# Mutating a minibinder against fumarate reductase flavoprotein subunit

The target is the fumarate reductase flavoprotein subunit from Enterobacterales, or possibly one domain of it.

Target sequence: MKKNSIKLLACLLLIAGTAVAEDAGQFKAGTYSATGQGIGGDVTVTLDIDDKGVVQKATIDAPNETPEVGGDAAKELAKTMTEKKTINVDGVSGATMTSGAVHEASQAAYAQAKAK

Starting binder sequence: SFEELLERLKKLAEKAKNERLSKEDMKEIIRLTRRMAGESKEFSGDFLTVALEAQKAIDEKDPKEKDKRYEYFKNMTIKLVRYVEKDLEAKNQ

Structure prediction before any mutation:
């Protein structure tokens, strides 16, 4: 109930803060973009990554993919990456070239956060 | 077989690198890619994309837009053949 041990737990909270700092040291929070090649042309993935390496938002710009196949796949992949907070998602069956471009670009964008 | 269909598609893609395909050649690509889509769940939409874009290029009335659609279709066909060939090679390793 009461944290009148707060003075002692302040040391413990500093230990927890140290653990957060260790995770922050592995990733630089920011927005990172990279491009892969789809069946129609460039596919650009943009990732908002926090200092723990968590994907907060993924967006995909695939203007040269056909809307009904590659375009829909890119939208689905961006939604799934954002919902699951990771780039490690399955490709869309039937849209293999667009999915491959997205995975290539996602890996390259994510690696930028780790290069700090 | 899928591989026989791919070889026929590859020959048309190679022809497209050297000269503009005729309407008859483009209709053959449509037939081949629609058939191959039925034989490959993995690439079904990729093949149907080529078939769709070929038909759009055939049907386009504006000569300038027709040329743009043709180039788009041609480049997709060449990329798809190369990608599927590499995929089959990787699976046969």
């Amino acid at each position: 109930m009461k944290k009148n041990s707060i003075k002692l737990l302040a040391c413990l909270l500093l230990i927890a803060g140290t653990a957060v700092a260790e995770d922050a040291g592995q990733f630089k929070a920011g927005t990172y973009s990279a491009t892969g090649q789809g069946i129609g042309g460039d596919v650009t993935v943009t990732l908002d990554i926090d200092d723990k390496g968590v994907v907060q938002k993924a967006t995909i710009d695939a203007p040269n993919e056909t809307p009904e196949v590659g375009g829909d796949a890119a939208k689905e992949l961006a939604k799934t990456m954002t919902e699951k907070k990771t780039i490690n998602v399955d490709g869309v069956s039937g849209a293999t070239m667009t999915s491959g471009a997205v995975h290539e670009a996602s890996q390259a964008a994510y690696a930028q956060a780790k290069a700090k | 077989s899928f591989e026989e269909l791919l070889e026929r598609l590859k020959k048309l893609a190679e022809k497209a690198k050297n000269e503009r395909l005729s309407k008859e050649d483009m209709k053959e690509i449509i037939r081949l890619t629609r058939r191959m889509a039925g034989e490959s769940k993995e690439f079904s939409g990729d093949f149907l994309t080529v078939a769709l874009e070929a038909q759009k290029a055939i049907d386009e009335k504006d000569p300038k837009e027709k040329d743009k659609r043709y180039e788009y279709f041609k480049n997709m066909t060449i990329k798809l053949v190369r990608y599927v060939e590499k995929d089959l090679e990787a699976k046969n390793q």

All structures and outcomes here are computed rather than measured, with each effect judged by comparing how predicted interfaces score.

## Trial 1

What happens when the starting binder takes p.Glu42Leu/p.Gly45Asp, in a loop and the adjoining helix 3?

Result: The variant scores far below the start, which remains the incumbent. Both original residues hydrogen-bond backbone to backbone with target Gly94, and Glu42 also contacts target Thr96. The variant cannot be placed reliably. A side chain at position 45 may obstruct this close approach, although neither mutation is tested alone.

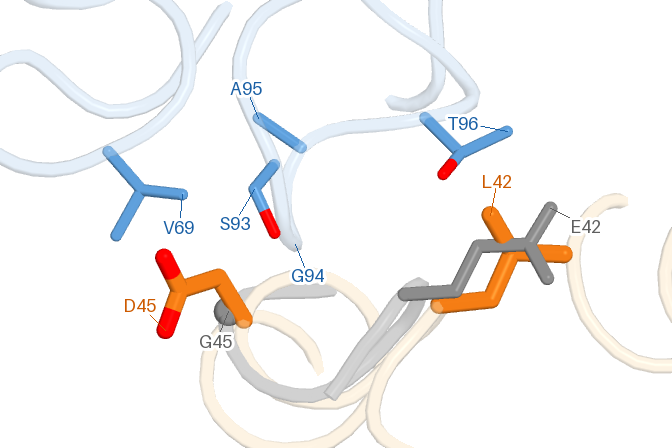
p.Glu42Leu/p.Gly45Asp near target Gly94 and Thr96, with old side chains gray, new ones orange and target residues blue. The close-ups each come from a single predicted structure, whose polar contacts are dashed; the text counts only contacts that most of the models share.

## Trial 2

How does helix 3 respond to the larger, nonpolar side chain of p.Thr49Leu?

Result: This is a poorer predicted binder, and Thr49 stays. Threonine rests against target Thr66 and hydrogen-bonds to it, whereas leucine leaves the complex uncertain. Added bulk or the missing hydroxyl could be responsible.

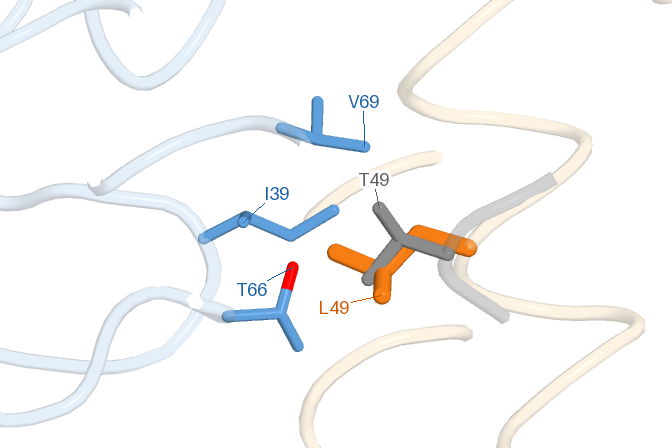
p.Thr49Leu beside target Ile39, Thr66 and Val69.

## Trial 3

Do the charge-preserving mutations p.Glu42Asp/p.Lys79Arg make a difference?

Result: The score is about level, so the incumbent stands. The shorter Asp42 keeps a backbone hydrogen bond to target Thr96 but loses the packing there and the bond to target Gly94. On helix 4, Arg79 bonds to the backbone of target Ile39, replacing lysine's packing, and binder Met76 reaches target Gly40. Gains and losses may cancel.

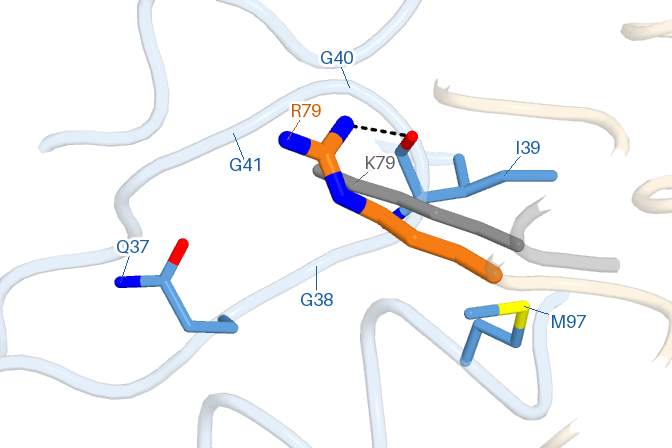
p.Lys79Arg near target Gly38, Ile39 and Gly40.

## Trial 4

What follows from p.Lys41Glu/p.Lys56Arg, which reverses a loop charge and lengthens a basic side chain on helix 3?

Result: The pair is superior by the score and becomes the incumbent. Position 41 keeps its backbone bond to target Gly94. Where Lys56 has no stable partner, Arg56 forms a salt bridge with target Glu68, and binder Glu53 gains a hydrogen bond to target Thr66. These polar contacts plausibly help, but the credit cannot be divided between the mutations.

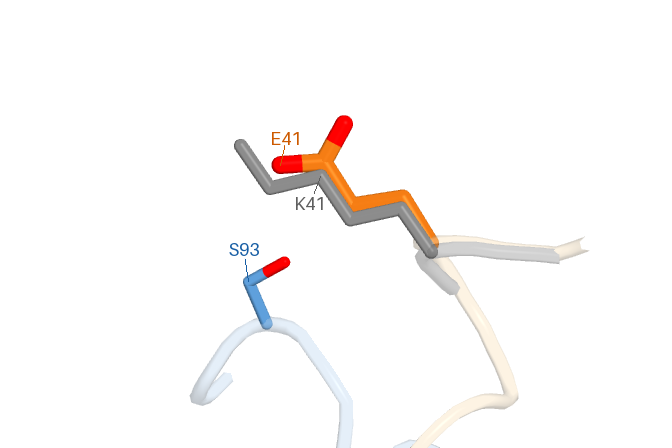
p.Lys41Glu beside target Ser93.

## Trial 5

How much does one methyl group matter, when p.Thr49Ser removes it?

Result: Serine scores far above threonine and is carried forward. In the incumbent, Thr49 lies against target Ile39, while Ser49 meets target Thr66. The smaller side chain may let helix 3 settle more comfortably, though this contact shift hardly explains so large a gain.

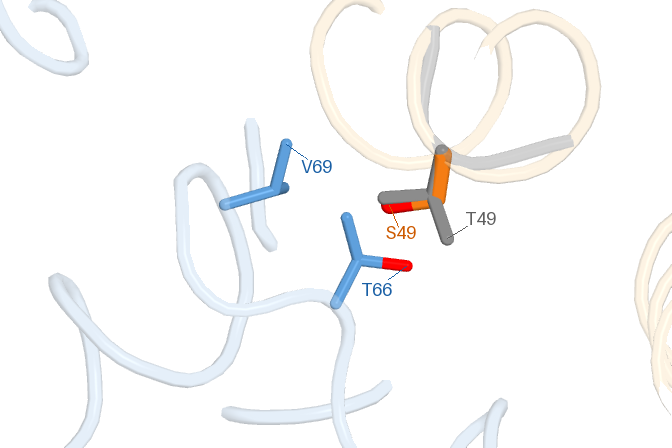
p.Thr49Ser near target Thr66 and Val69, with the old binder overlaid on the new pose.

## Trial 6

What if p.Ser49Ala/p.Met76Ile removes that serine's hydroxyl and puts a branched residue on helix 4?

Result: The design is far inferior by the score and is dropped. Ala49 touches target Thr66 and now Val69, and Ile76 retains contact with target Ile39. Despite gains elsewhere, binder Asp46 loses its bond to the backbone of target Met97, and binder Leu80 leaves Ile39. The damage may therefore lie beyond the mutated sites.

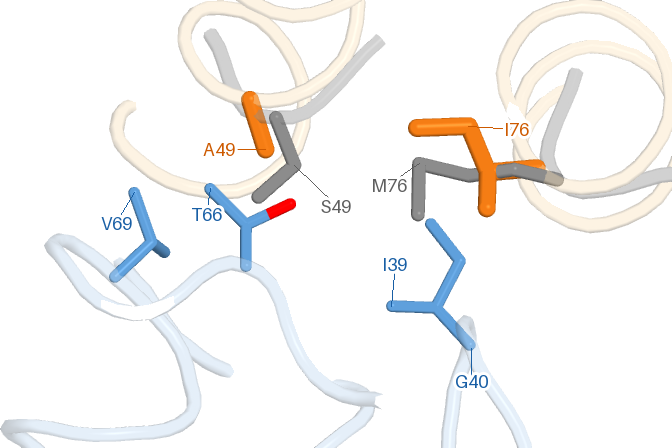
p.Ser49Ala/p.Met76Ile with target Ile39, Gly40, Thr66 and Val69.

## Trial 7

Where does p.Ser44Lys/p.Phe47Met, early in helix 3, leave the design?

Result: It scores far below the incumbent, which stays. Either residue at 44 only grazes target Gly94, and neither at 47 holds a target contact. The contacts do not explain the drop; disturbed packing within the binder is one possibility.

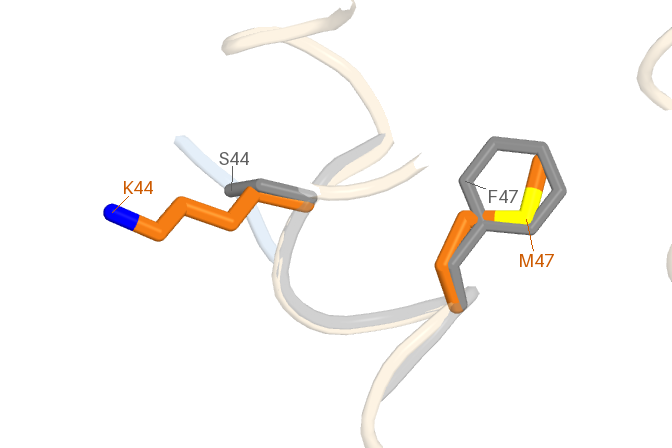
p.Ser44Lys/p.Phe47Met, with the old binder overlaid on the new pose and no target residue near enough to draw.

## Trial 8

What comes of pairing a loop histidine with a helix 3 proline in p.Glu41His/p.Asp46Pro?

Result: A much poorer predicted binder emerges and is set aside. Both original residues make backbone bonds to target Gly94. Asp46 also nestles against target Ala95 and Met97 and bonds to the backbone of target Thr96 and Met97. The variant has no dependable placement, plausibly because proline lacks both the carboxylate and the backbone amide hydrogen.

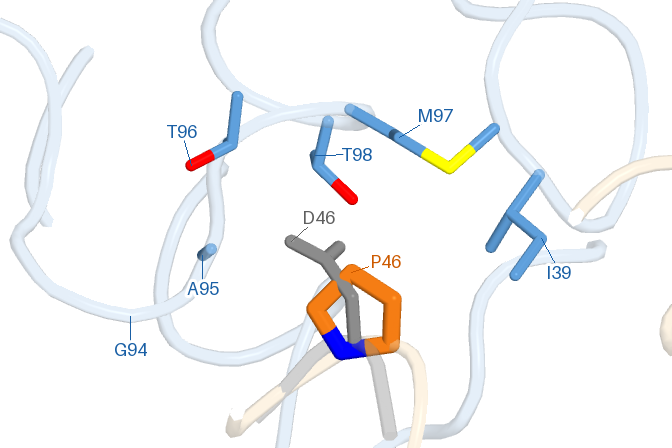
p.Asp46Pro facing target Gly94, Ala95, Thr96 and Met97.

## Trial 9

How does p.Glu41Lys/p.Tyr83Pro fare, restoring the loop lysine while altering helix 4?

Result: It is inferior by the score and is not kept. Lys41 preserves the backbone bond to target Gly94. Tyr83 covers target Thr96 and Met97, but proline reaches only Met97, and binder Glu42 also stops packing against Thr96. Reduced coverage, helix strain or the charge reversal could each contribute.

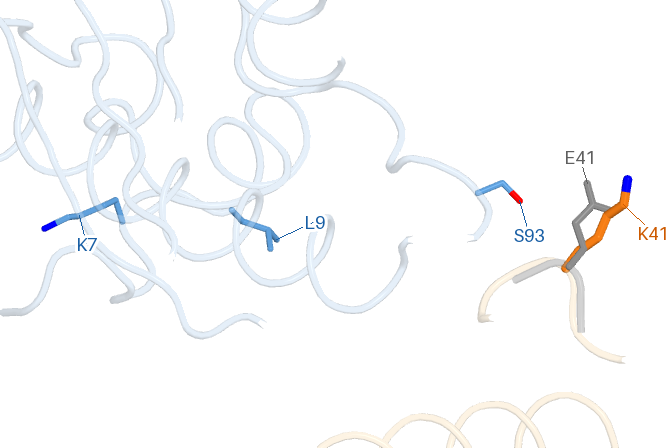
p.Glu41Lys with target Lys7, Leu9 and Ser93.

## Trial 10

What about p.Arg56Lys/p.Tyr83Asn, which shortens a side chain on each of helices 3 and 4?

Result: The incumbent scores far above this variant and remains. Lys56 merely brushes target Pro67, giving up the salt bridge to target Glu68. Asn83 keeps target Met97 but loses Thr96, as proline does, suggesting that spanning both takes a large side chain.

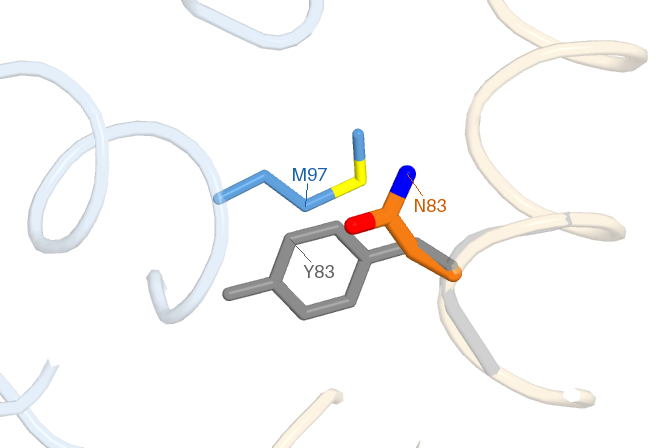
p.Tyr83Asn beside target Met97, with the old binder overlaid on the new pose.

## Trial 11

Which way does p.Leu52Ile/p.Tyr72Lys, on the same two helices, move the design?

Result: It gives a better predicted binder, the new incumbent. Leu52 only skims target Thr66 and Glu68, whereas Ile52 sits against Thr66 as binder Ser49 eases away. Lys72 keeps tyrosine's bond to the backbone of target Asn64 and packs there instead of on target Gly40. Binder Met76 picks up Gly40, while binder Lys79 engages target Gly38 and Ile39. Together, the mutations seem to improve the fit of helix 4.

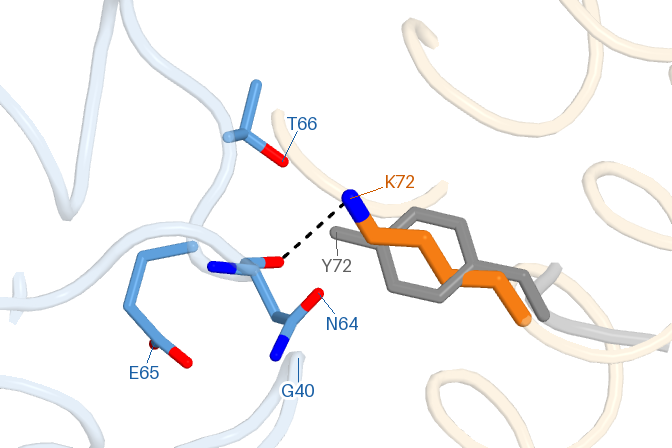
p.Tyr72Lys near target Gly40, Asn64 and Thr66.

## Trial 12

What does p.Glu41Pro/p.Arg56Lys do by stiffening the loop and returning lysine to helix 3?

Result: The two designs score about alike, and the incumbent is retained. Glutamate and proline at 41 both make only glancing contact with target Ser93 and Gly94. Lys56 loses the salt bridge to target Glu68, so that bridge appears dispensable here, unless proline compensates.

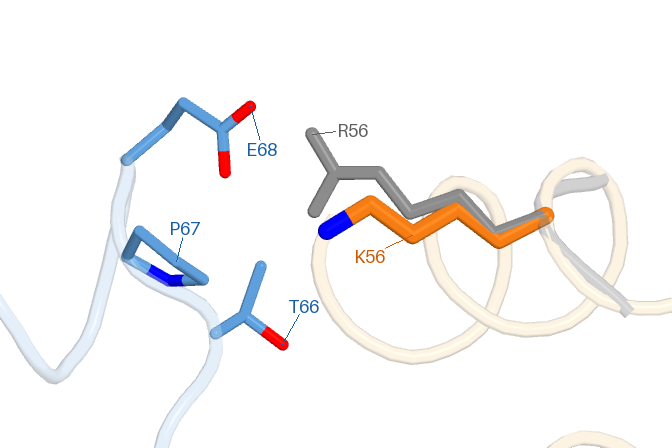
p.Arg56Lys alongside target Thr66, Pro67 and Glu68.

## Trial 13

What is the effect of two aromatic rings early in helix 3, from p.Ser44Tyr/p.Asp46Tyr?

Result: By the score, the variant is far inferior, and it is discarded. Ser44 scarcely meets the target, but Asp46 hydrogen-bonds with target Gly94, Thr96 and Met97. With the tyrosines, no trustworthy complex emerges. Crowding and loss of the carboxylate are both plausible causes.

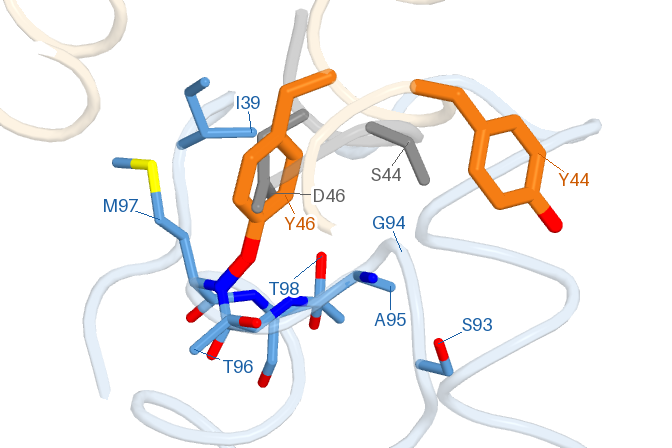
p.Ser44Tyr/p.Asp46Tyr near target Ile39 and Ser93 through Thr98.

## Trial 14

How does an amide at position 49 combine with lysine at 56 in p.Ser49Asn/p.Arg56Lys?

Result: This much poorer predicted binder is not adopted. Asn49 packs and hydrogen-bonds with target Thr66, which serine only brushes. However, the bridge to target Glu68 disappears, binder Met76 loses target Gly40, and binder Leu80 loses target Ile39. Since Lys56 is tolerated in trial 12, suspicion falls on asparagine's bulk.

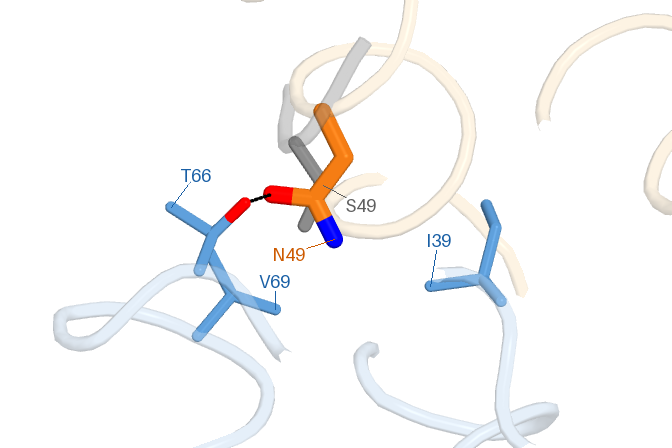
p.Ser49Asn among target Ile39, Thr66 and Val69.

## Trial 15

What happens when the loop proline accompanies a helix 4 leucine in p.Glu41Pro/p.Met76Leu?

Result: The pair scores below the incumbent, which holds. Position 41 stays peripheral. Leu76 keeps target Ile39 but misses Gly40, and binder Leu80 slips off Ile39. Pro41 is tolerated in trial 12, so replacing flexible methionine with a branched residue is the likelier cause.

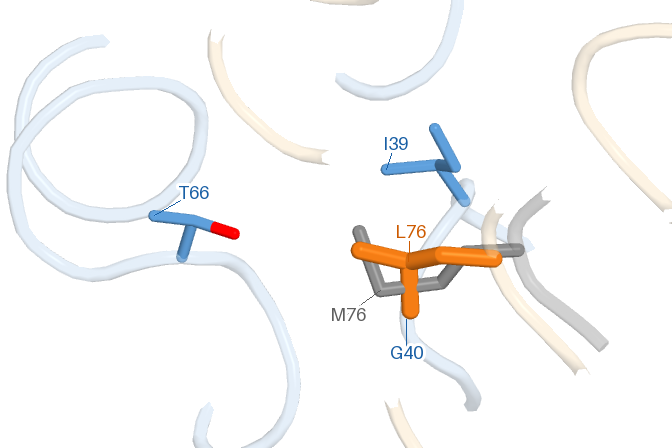
p.Met76Leu beside target Ile39, Gly40 and Thr66.

## Trial 16

Does removing a hydroxyl from helix 4 with p.Tyr83Phe change anything?

Result: The score is essentially unchanged, and Tyr83 stays. Phenylalanine covers target Thr96 and Met97 just as tyrosine does, which suggests that the ring does the work.

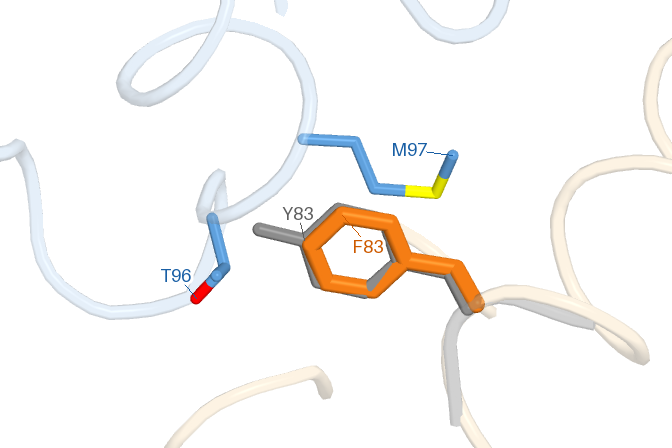
p.Tyr83Phe with target Thr96 and Met97.

## Trial 17

How does p.Glu53Tyr/p.Met76Ile compare, adding a ring to helix 3 and branching to helix 4?

Result: It scores far below the incumbent and is left behind. Tyr53 trades glutamate's hydrogen bond to target Thr66 for packing, and Ile76 loses target Gly40. Binder Ser49 gains a bond to Thr66, but binder Ile52, Arg56 and Lys79 lose their respective interactions with target Thr66, Glu68 and Gly38. Either mutation could be unsettling both helices.

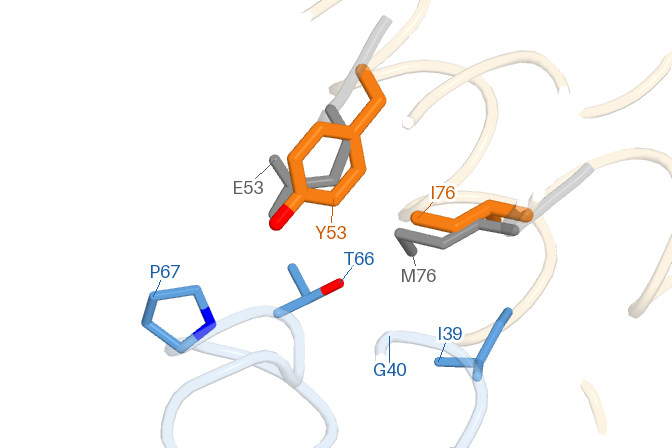
p.Glu53Tyr/p.Met76Ile near target Ile39, Gly40, Thr66 and Pro67.

## What this target wants

The best design is the incumbent from trial 11, carrying p.Lys41Glu/p.Thr49Ser/p.Leu52Ile/p.Lys56Arg/p.Tyr72Lys. It scores far above the start, and its interface is predicted with confidence.

Final binder sequence: SFEELLERLKKLAEKAKNERLSKEDMKEIIRLTRRMAGESEEFSGDFLSVAIEAQRAIDEKDPKEKDKRYEKFKNMTIKLVRYVEKDLEAKNQ

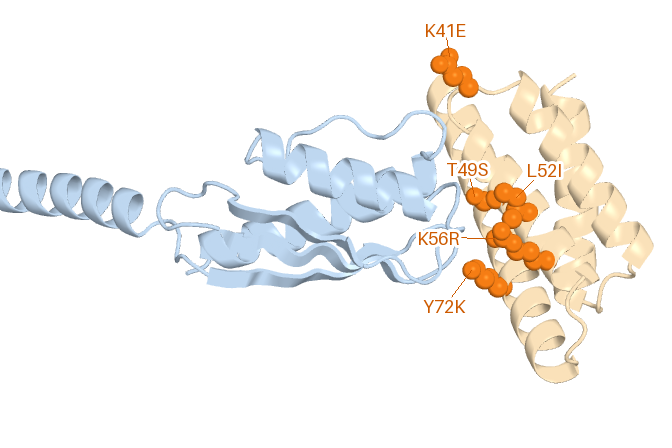
The final complex, with the target pale blue, the binder pale orange and side chains that differ from the start as orange spheres.

Along target Gly94 to Met97, the predictions favor close backbone pairing through binder Glu42, Gly45 and Asp46, with aspartate's side chain also bonding to the target backbone. Binder Phe43 and an aromatic ring at 83 cover target Thr96.

Around target Thr66 and Glu68, they favor a small serine at binder position 49, the only gain traced to a single mutation. Nonpolar Ile52 and polar Glu53 accompany it, while the Arg56 salt bridge appears optional. On helix 4, they favor Lys72 at target Asn64, with flexible Met76, long Lys79 and nonpolar Leu80 over target Gly38 to Gly40.

The predictions disfavor larger residues at binder position 49. On the less certain evidence of paired mutations, they also argue against branching at 76, a ring at 53, losing the ring at 83, and disturbing positions 44 to 47.